# A nanobody against a bacterial carboxypeptidase regulatory-like domain

The starting design is a nanobody that sits against the strands and adjoining loops of a bacterial carboxypeptidase regulatory-like domain-containing protein. Every complex here is modeled, and every binding outcome is a prediction rather than a measurement.

Target sequence: MPAARNALLAAACLLPAFASAGEIYGRVTFAGASVGEGVEVVAACGARAYPPVKTDKTGGYHLVVDETGKCQLTISYQGETASMGIASYEDAAQADVVLEKKDGKLVARRR

Starting nanobody: DVQLQASGGGSVQAGGSLRLSCVASQNLPLIYSSGWYRQVPGSQRERVALINRRKISYAGSVEGRFTISRDNAKNSIYLQMNNLKPEDSAVYYCRAIYGGEYWGQGTQVTVSS

In silico complex, binder last:
Amino acid sequence: MPAARNALLAAACLLPAFASAGEIYGRVTFAGASVGEGVEVVAACGARAYPPVKTDKTGGYHLVVDETGKCQLTISYQGETASMGIASYEDAAQADVVLEKKDGKLVARRR
Amino acid sequence: DVQLQASGGGSVQAGGSLRLSCVASQNLPLIYSSGWYRQVPGSQRERVALINRRKISYAGSVEGRFTISRDNAKNSIYLQMNNLKPEDSAVYYCRAIYGGEYWGQGTQVTVSS
């Protein structure tokens, strides 16, 4: 009983060189001013959440996602979170985020 | 604010090689994403190669022949183009993302039979 044969000729192709990748980038502001460095931004698209990134000194962020379609951005600012919807495309999509306090809660909208 | 200067285009025969360069005014480690795009008159600009913090990718028509790279010491992004074909003739543009999206002015590549 031989079974083993799994040859392995793993075809070498494998980098999922993806075409699929969307990039989402923009700047985050609060009350008209940049949020500065260190603000966490997370994208979730469908059932998948991507690794968080943090804003740079200009309040800018850049995310890479492996799919197109509807995504949700969640921004964590000063102990609160706010979310907004965004679409991912096969090329880069700019999404500038405005954070506001509304009735004591942090909310996010696309500029 | 990032300014990009593209160079290295020219005319070559099919089968030849060219190396495009793009010098950035901002330190490359601060730039999130760099890419090369090309455009033939009358057509939309297409992405040829992309390098960002997670991956490198290529259009299928150039994979195996073109290589994108970065040299942080020279603040430069390169596209090595080998085994060039007449279909590769286009104006090539570099692009960078840092806070915003920035484009170079383009460099012409012409490949003759």
């Amino acid at each position: 009983m031989p079974a083993a044969r799994n040859a392995l000729l793993a075809a070498a192709c494998l980098l999922p060189a993806f075409a699929s990748a969307g990039e989402i980038y923009g700047r985050v502001t609060f009350a008209g001013a940049s949020v500065g460095e260190g603000v966490e931004v997370v994208a979730a698209c469908g059932a998948r959440a991507y690794p968080p990134v943090k804003t740079d000194k200009t309040g800018g962020y850049h995310l890479v996602v492996d799919e197109t379609g509807k995504c949700q951005l969640t921004i964590s600012y000063q102990g609160e979170t706010a979310s907004m919807g965004i679409a991912s495309y096969e090329d880069a999509a700019q999404a500038d985020v405005v954070l506001e306090k509304k009735d004591g809660k942090l909310v996010a909208r696309r500029r | 604010d990032v300014q990009l200067q593209a160079s290295g285009g020219g005319s070559v025969q099919a089968g030849g090689s060219l190396r495009l360069s793009c010098v950035a005014s901002q330190n490359l480690p601060l730039i999130y994403s760099s890419g090369w795009y090309r455009q033939v008159p009358g057509s939309q600009r297409e992405r040829v190669a992309l390098i960002n913090r997670r991956k490198i990718s290529y259009a299928g028509s150039v994979e195996g022949r073109f290589t994108i790279s970065r040299d942080n010491a020279k603040n430069s992004i390169y596209l090595q183009m080998n085994n060039l074909k007449p279909e590769d003739s286009a104006v090539y543009y570099c692009r960078a993302i840092y806070g915003g999206e920035y484009w170079g002015q383009g460099t012409q590549v012409t490949v003759s039979s």

Numbering is sequential along each chain, not by an antibody scheme. In the binder's CDR1, Tyr32 hydrogen-bonds to target Asp56 and the Gly60 backbone. Binder Ser33, Leu50, Asn52 and Arg95 surround target Glu23, while CDR3's Ile97 and Glu101 rest on target Tyr25. Framework residues Tyr37 and Arg47 engage target Asp91, and CDR2's Lys55 pairs with target Asp66. Each mutant is built on the running best and compared with it.

## The CDRs across the target's strands

What happens with S33E in CDR1, L50M in CDR2 and Y98H in CDR3?

The mutant is predicted to bind far worse and cannot be placed reliably. Ser33 had hydrogen-bonded to target Glu23, with Leu50 packed against the same residue, while Tyr98 made little contact. A glutamate at 33 could repel Glu23, though its effect is not isolated.

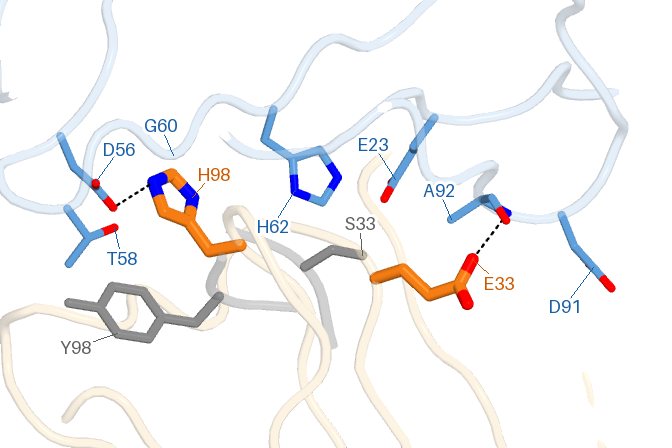
S33E and Y98H, old side chains in gray and new in orange, with target residues including Glu23, Asp56 and His62 in blue. Each close-up shows one of several predicted models, with close polar atoms joined by dashes; a bond that most other predictions lack is treated as absent in the text.

How does the design respond to K55R and S57F in CDR2, with I97V in CDR3?

It is far inferior by the score, and its pose becomes uncertain. Arginine keeps the charge that Lys55 offered target Asp66 but changes its geometry. Valine shortens the side chain lying on target Tyr25, and phenylalanine adds bulk where Ser57 had no lasting contact. Any of these could be responsible.

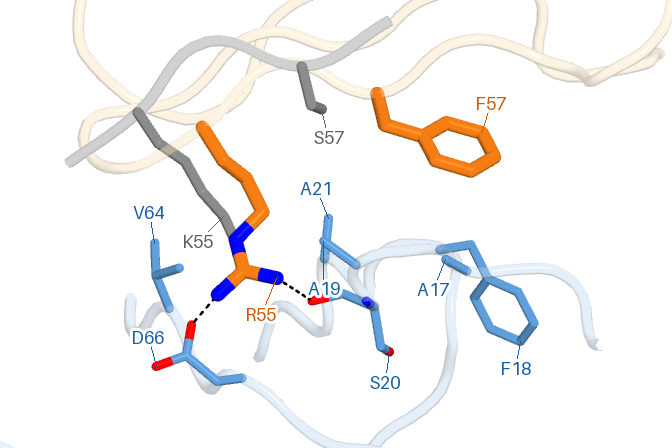
K55R and S57F near target Phe18, Ala21, Val64 and Asp66.

What follows from R54Q in CDR2 and E101M in CDR3?

The pair is expected to enhance affinity, and both mutations enter the running best. Gln54 lies against target Val64 and Met101 against target Tyr25, as their predecessors did. Uncharged side chains may cost less to bury against these largely nonpolar partners, but neither mutation can take the credit alone.

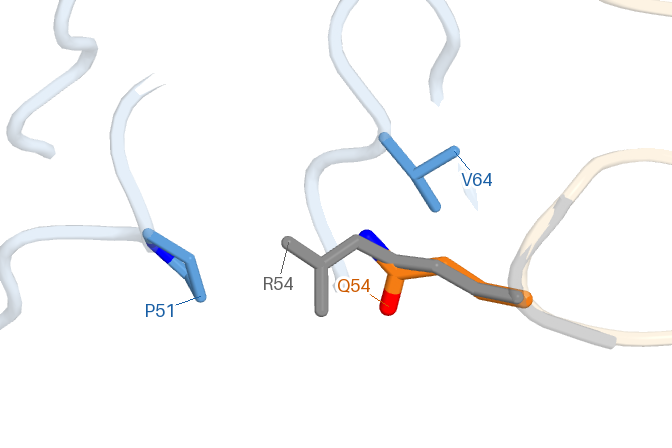
R54Q beside target Pro51 and Val64.

What do the CDR3 mutations R95Y and I97M do?

They are expected to reduce affinity sharply, and no dependable complex emerges. Arg95 had formed salt bridges with target Glu23 and Asp91, which neutral tyrosine cannot do. That is a plausible cause, although a more flexible methionine may also fit target Tyr25 less well than Ile97.

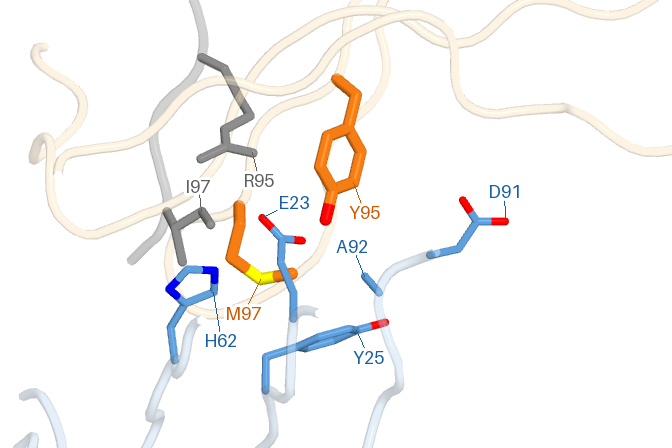
R95Y and I97M with target Glu23, Tyr25 and Asp91.

How does L50G in CDR2 fare alongside M101Q in CDR3?

Predicted binding is much worse. Gln101 still meets target Tyr25, but Gly50 has no side chain to replace the leucine against target Glu23. Binder Tyr32 also loses its hydrogen bonds to target Asp56 and Gly60, suggesting a disturbance that spreads to CDR1.

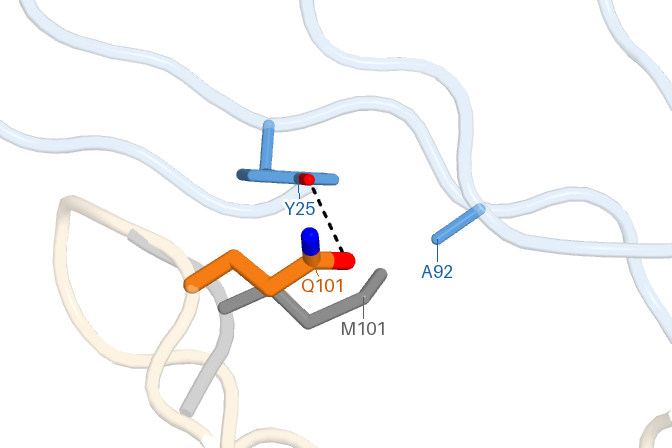
M101Q beside target Tyr25 and Ala92.

## CDR3 near target Tyr25 and Arg27

What is the effect of Y98D with G99E?

This mutant is far inferior by the score and has no trustworthy pose. Tyr98 had only grazed target Arg27, Asp56 and Thr58, and Gly99 was similarly peripheral, so lost contacts explain little. The new acids might repel Asp56 or reshape the loop.

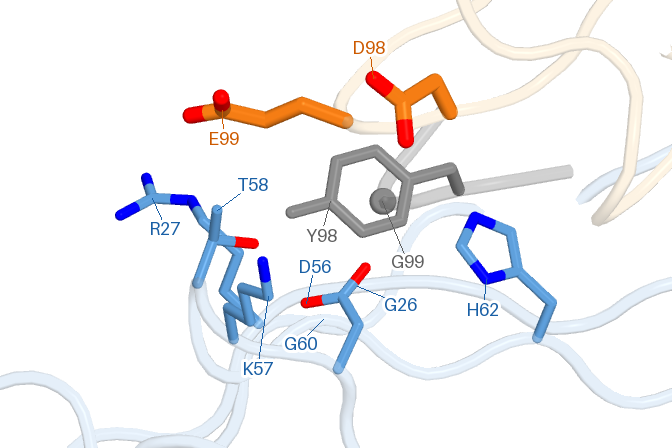
Y98D and G99E near target Arg27, Asp56 and Thr58.

And Y98E with G99T, at the same positions?

The mutant is predicted to bind worse. Neither new residue holds a contact. Binder Arg47 loses its salt bridge to target Asp91 and gains a bond to the Ala19 backbone, while binder Asn52 lets go of target Glu23. A change in CDR3 appears to shift how the binder sits.

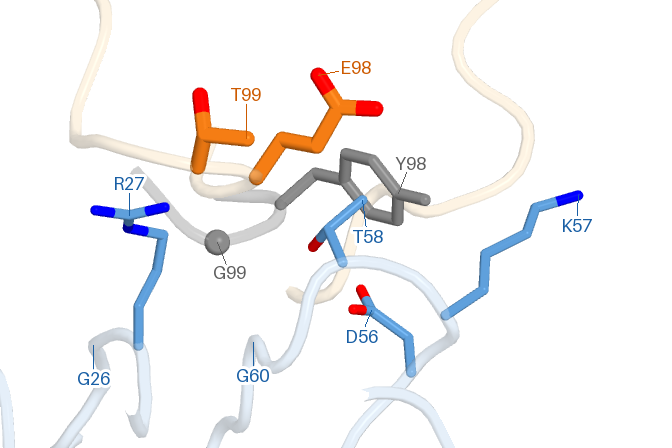
Y98E and G99T with target Arg27, Asp56 and Thr58.

Where do I97L and G100P leave the design?

They leave it far inferior by the score. Leu97 still rests on target Tyr25, but Pro100 loses the glycine's faint contacts, and binder Ser33 no longer packs against target His62. Proline may restrict the loop unfavorably, or leucine's different branching may matter.

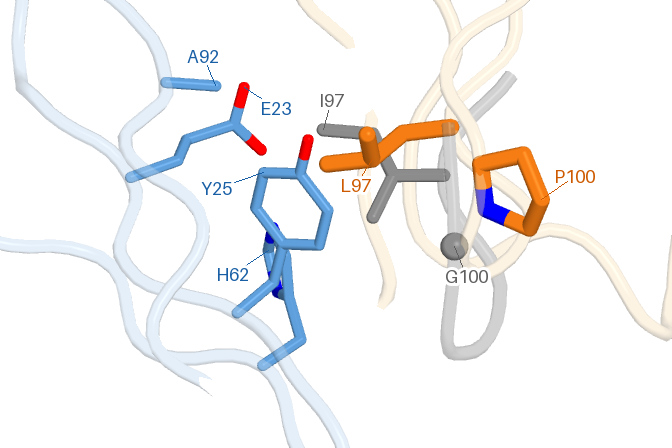
I97L and G100P with target Glu23, Tyr25 and His62.

What comes of combining G100D with S57D and Y58L in CDR2?

Expected affinity is about unchanged, and the mutations are not kept. Asp57 exchanges packing against target Phe18 for a hydrogen bond to the Ala21 backbone, and Leu58 loses a marginal contact. Asp100 bonds to target Gln94 but approaches the like charge of target Asp96, so gains and costs may cancel.

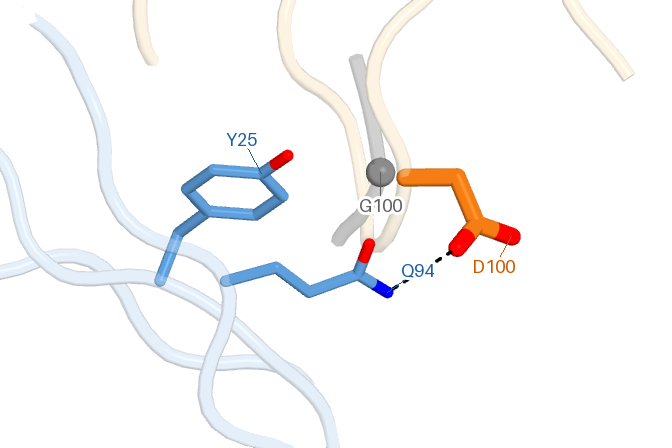
G100D beside target Tyr25 and Gln94.

## Around target Glu23 and His62

How do S33R in CDR1 and I97H in CDR3 turn out?

The mutant is predicted to bind far worse, with no reliable placement. Arginine might seem a match for target Glu23, but Ser33 already bonded to that acid while lying against target His62, and there may be no room for more. Histidine also puts a polar ring where Ile97 met target Tyr25.

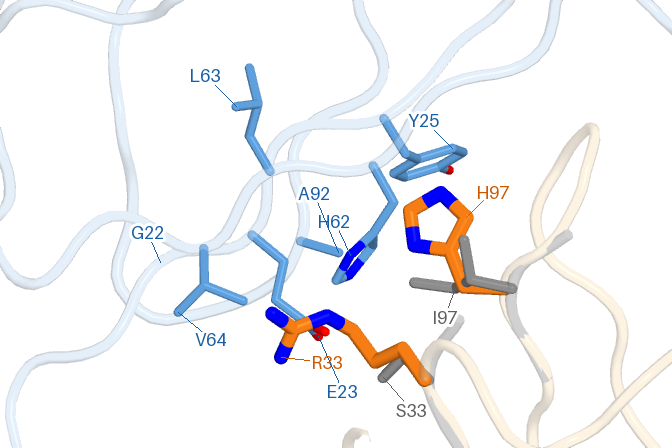
S33R and I97H laid onto the earlier design's pose, near target Glu23, Tyr25 and His62.

What results from N52H in CDR2 and Y102Q in CDR3?

They are expected to reduce affinity greatly. Asn52's hydrogen bond to target Glu23 gives way to one from His52 to target His62. The new ring also reaches target Val64, which binder Gln54 stops touching, a possible sign of crowding. Gln102 loses only a glancing contact with target Arg27.

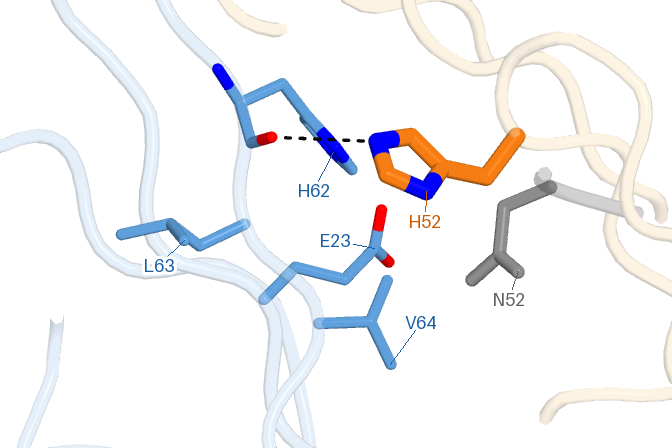
N52H among target Glu23, His62 and Val64.

What about N52L, joined by Y98N and G100K in CDR3?

By the score this mutant is far inferior, and its pose is unresolved. Leucine cannot reproduce Asn52's bond to target Glu23 and would put a nonpolar group beside that charge. Tyr98 and Gly100 had both brushed target Arg27, which Lys100 might repel.

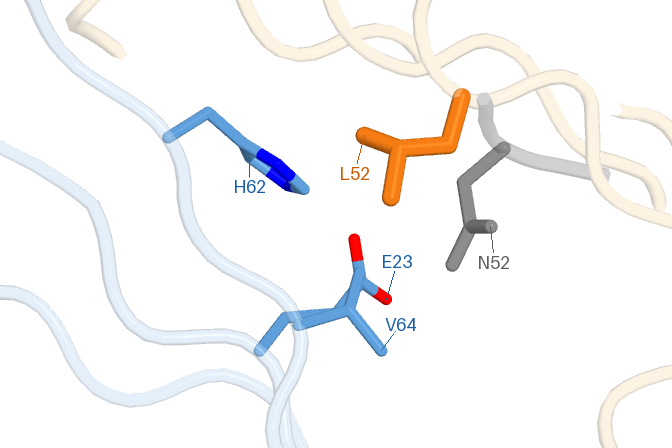
N52L beside target Glu23, His62 and Val64.

How does Y32A in CDR1 perform with R95S and Y102W in CDR3?

Predicted binding is far worse, and the model finds no convincing arrangement. Alanine removes the side chain that bonded to target Asp56 and lay against Tyr61 and His62. Serine cannot replace Arg95's salt bridges. These losses probably outweigh the change at peripheral Tyr102.

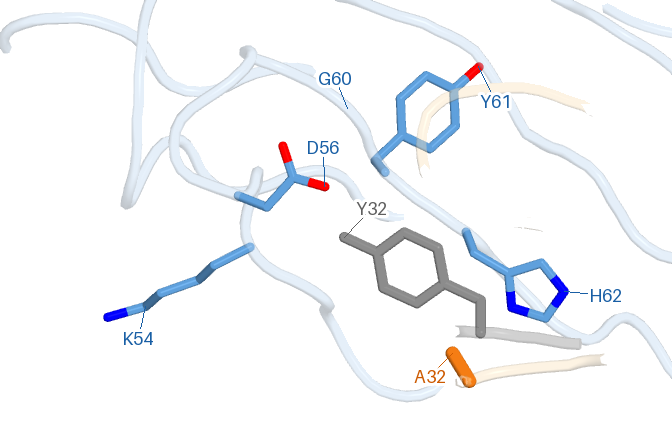
Y32A laid onto the earlier design's pose, with target Asp56, Gly60, Tyr61 and His62.

What do L50I in CDR2 and G99S in CDR3 produce?

The mutant is about level by the score, so the running best stands. Ile50 leans on target Phe18 instead of Glu23, Ser99 just reaches target Arg27, and binder Arg47 loses its salt bridge to target Asp91. That bridge appears dispensable here.

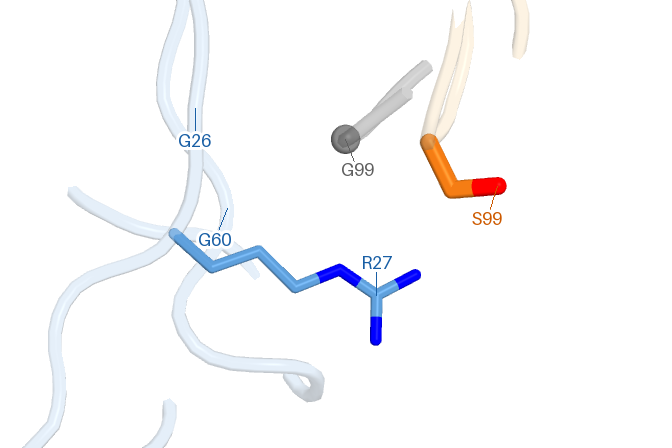
G99S near target Gly26, Arg27 and Gly60.

How do N52S and S57T in CDR2 combine with G99D in CDR3?

The mutant is predicted to bind better and becomes the running best with all three mutations. The new residues touch little: Ser52 gives up the bond to target Glu23, Thr57 leaves target Phe18, and Asp99 only skims target Tyr25, Arg27 and Gln94.

Elsewhere, binder Arg47 moves its salt bridge from target Asp91 to Glu23 and settles against Ala21, while binder Ser33 gains a hydrogen bond to target His62. Binder Tyr32 and Tyr37 lose their bonds to target Gly60 and Asp91, respectively. The benefit may come from this rearrangement, which cannot be assigned to one mutation.

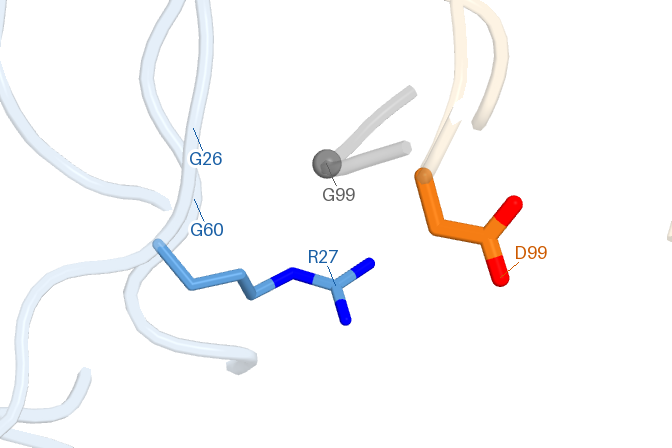
G99D near target Gly26, Arg27 and Gly60.

## The flanks at target Val53, Arg27 and Asp56

What happens when Q54R in CDR2 accompanies Y98T and G100S in CDR3?

The combination is expected to reduce affinity severely. In the running best, Gln54 packs against target Val53 and hydrogen-bonds to both the backbone and side chain of His62. Arg54 merely grazes target Pro51 and Pro52, and positions 98 and 100 remain marginal. Binder Arg47 also loses its bridge to target Glu23, and a new one between binder Asp99 and target Arg27 apparently cannot compensate.

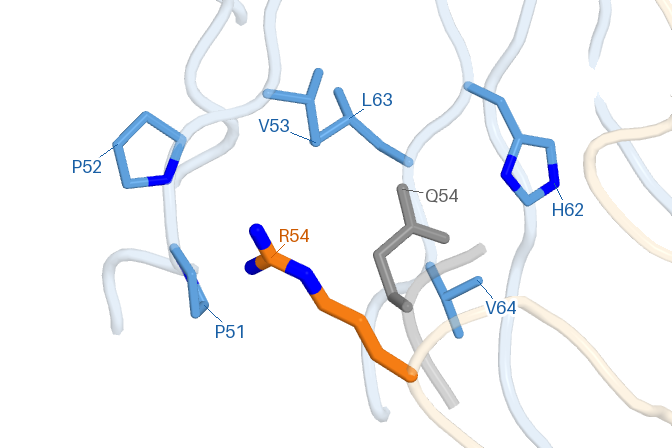
Q54R with target Pro51, Pro52, Val53 and His62.

What is the verdict on Y58S in CDR2 with Y98D and D99Q in CDR3?

The mutant is inferior by the score. Positions 58 and 98 make little contact before or after, while Gln99 gains hydrogen bonds to target Arg27 and Thr58, and binder Tyr32 and Tyr37 gain bonds too. However, binder Ser33 loses its bond to target His62, and binder Arg47 and Gln54 lose packing against target Ala21 and Val53. Added hydrogen bonds need not improve predicted binding.

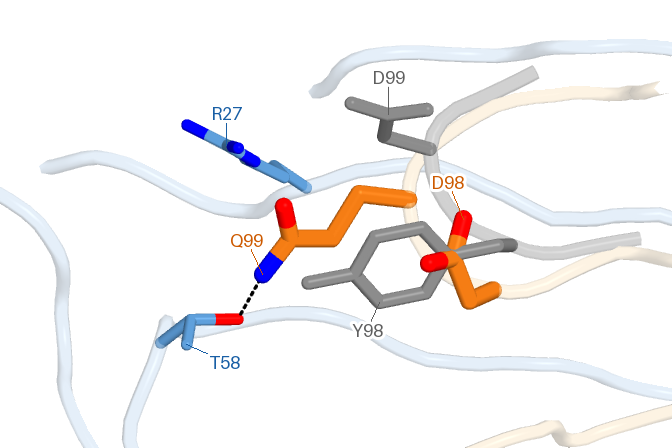
D99Q and Y98D beside target Arg27 and Thr58.

How does the binder take Y32Q in CDR1 and M101R in CDR3?

It is predicted to bind worse. Gln32 keeps the hydrogen bond to target Asp56 and the contact with His62, but not tyrosine's packing against Asp56 and Gly60. Arg101 replaces a lightly engaged methionine and bridges to target Asp91, while binder Gln54 loses its bond to the target His62 backbone. The ring at 32 may supply a fit that hydrogen bonding alone does not.

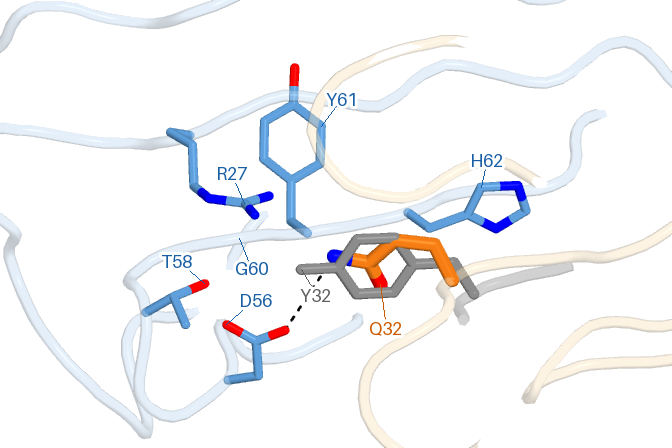
Y32Q among target Asp56, Gly60 and His62.

What follows from Y32R in CDR1 and I97Y in CDR3?

Expected affinity falls steeply, and the pose becomes unreliable. Arginine could in principle pair with target Asp56, but may not reproduce Tyr32's packing. Tyrosine may also be too bulky for Ile97's place against target Tyr25.

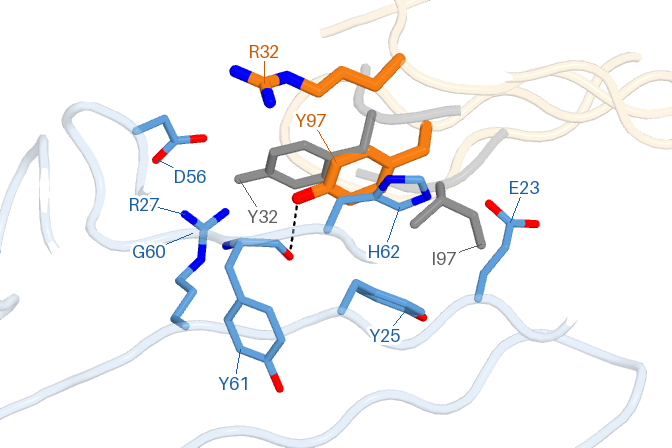
Y32R and I97Y with target Tyr25, Asp56 and His62.

## The whole interface

The overall best design carries N52S, R54Q, S57T, G99D and E101M. It is predicted to bind far better than the start, with moderate confidence in its modeled interface.

Final nanobody: DVQLQASGGGSVQAGGSLRLSCVASQNLPLIYSSGWYRQVPGSQRERVALISRQKITYAGSVEGRFTISRDNAKNSIYLQMNNLKPEDSAVYYCRAIYDGMYWGQGTQVTVSS

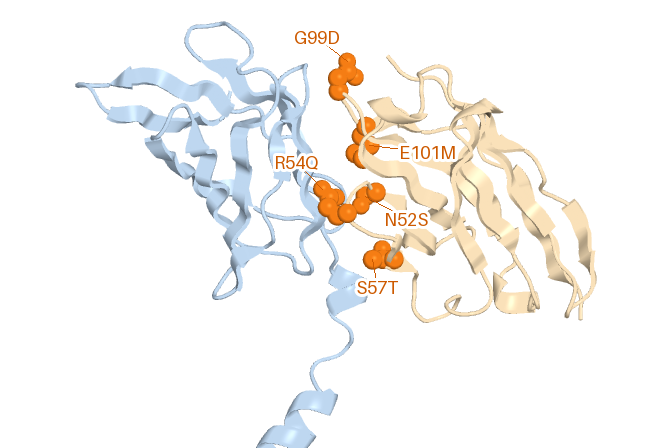
The final complex, with the target in pale blue, the binder in pale orange and side chains that differ from the start as orange spheres.

The predictions favor a binder centered on target Glu23 and His62. Positive Arg47 and Arg95 pair with Glu23, aliphatic Leu50 packs against it, and small, polar Ser33 bonds to both target residues. Neutral Gln54 adds hydrogen bonds to His62. Around this center, the predictions favor a tyrosine at binder position 32 for target Asp56, a lysine at 55 for target Val64 and Asp66, and an isoleucine at 97 for target Tyr25.

They disfavor large charged residues at binder position 33, glycine at 50, histidine or leucine at 52, and loss of the charge at 95. Every mutant replacing Tyr32, Ile97 or even the lightly engaged Tyr98 is predicted to bind worse, whereas positions 57 and 99 accept several side chains. Because the mutations always come in groups, each of these preferences remains an inference.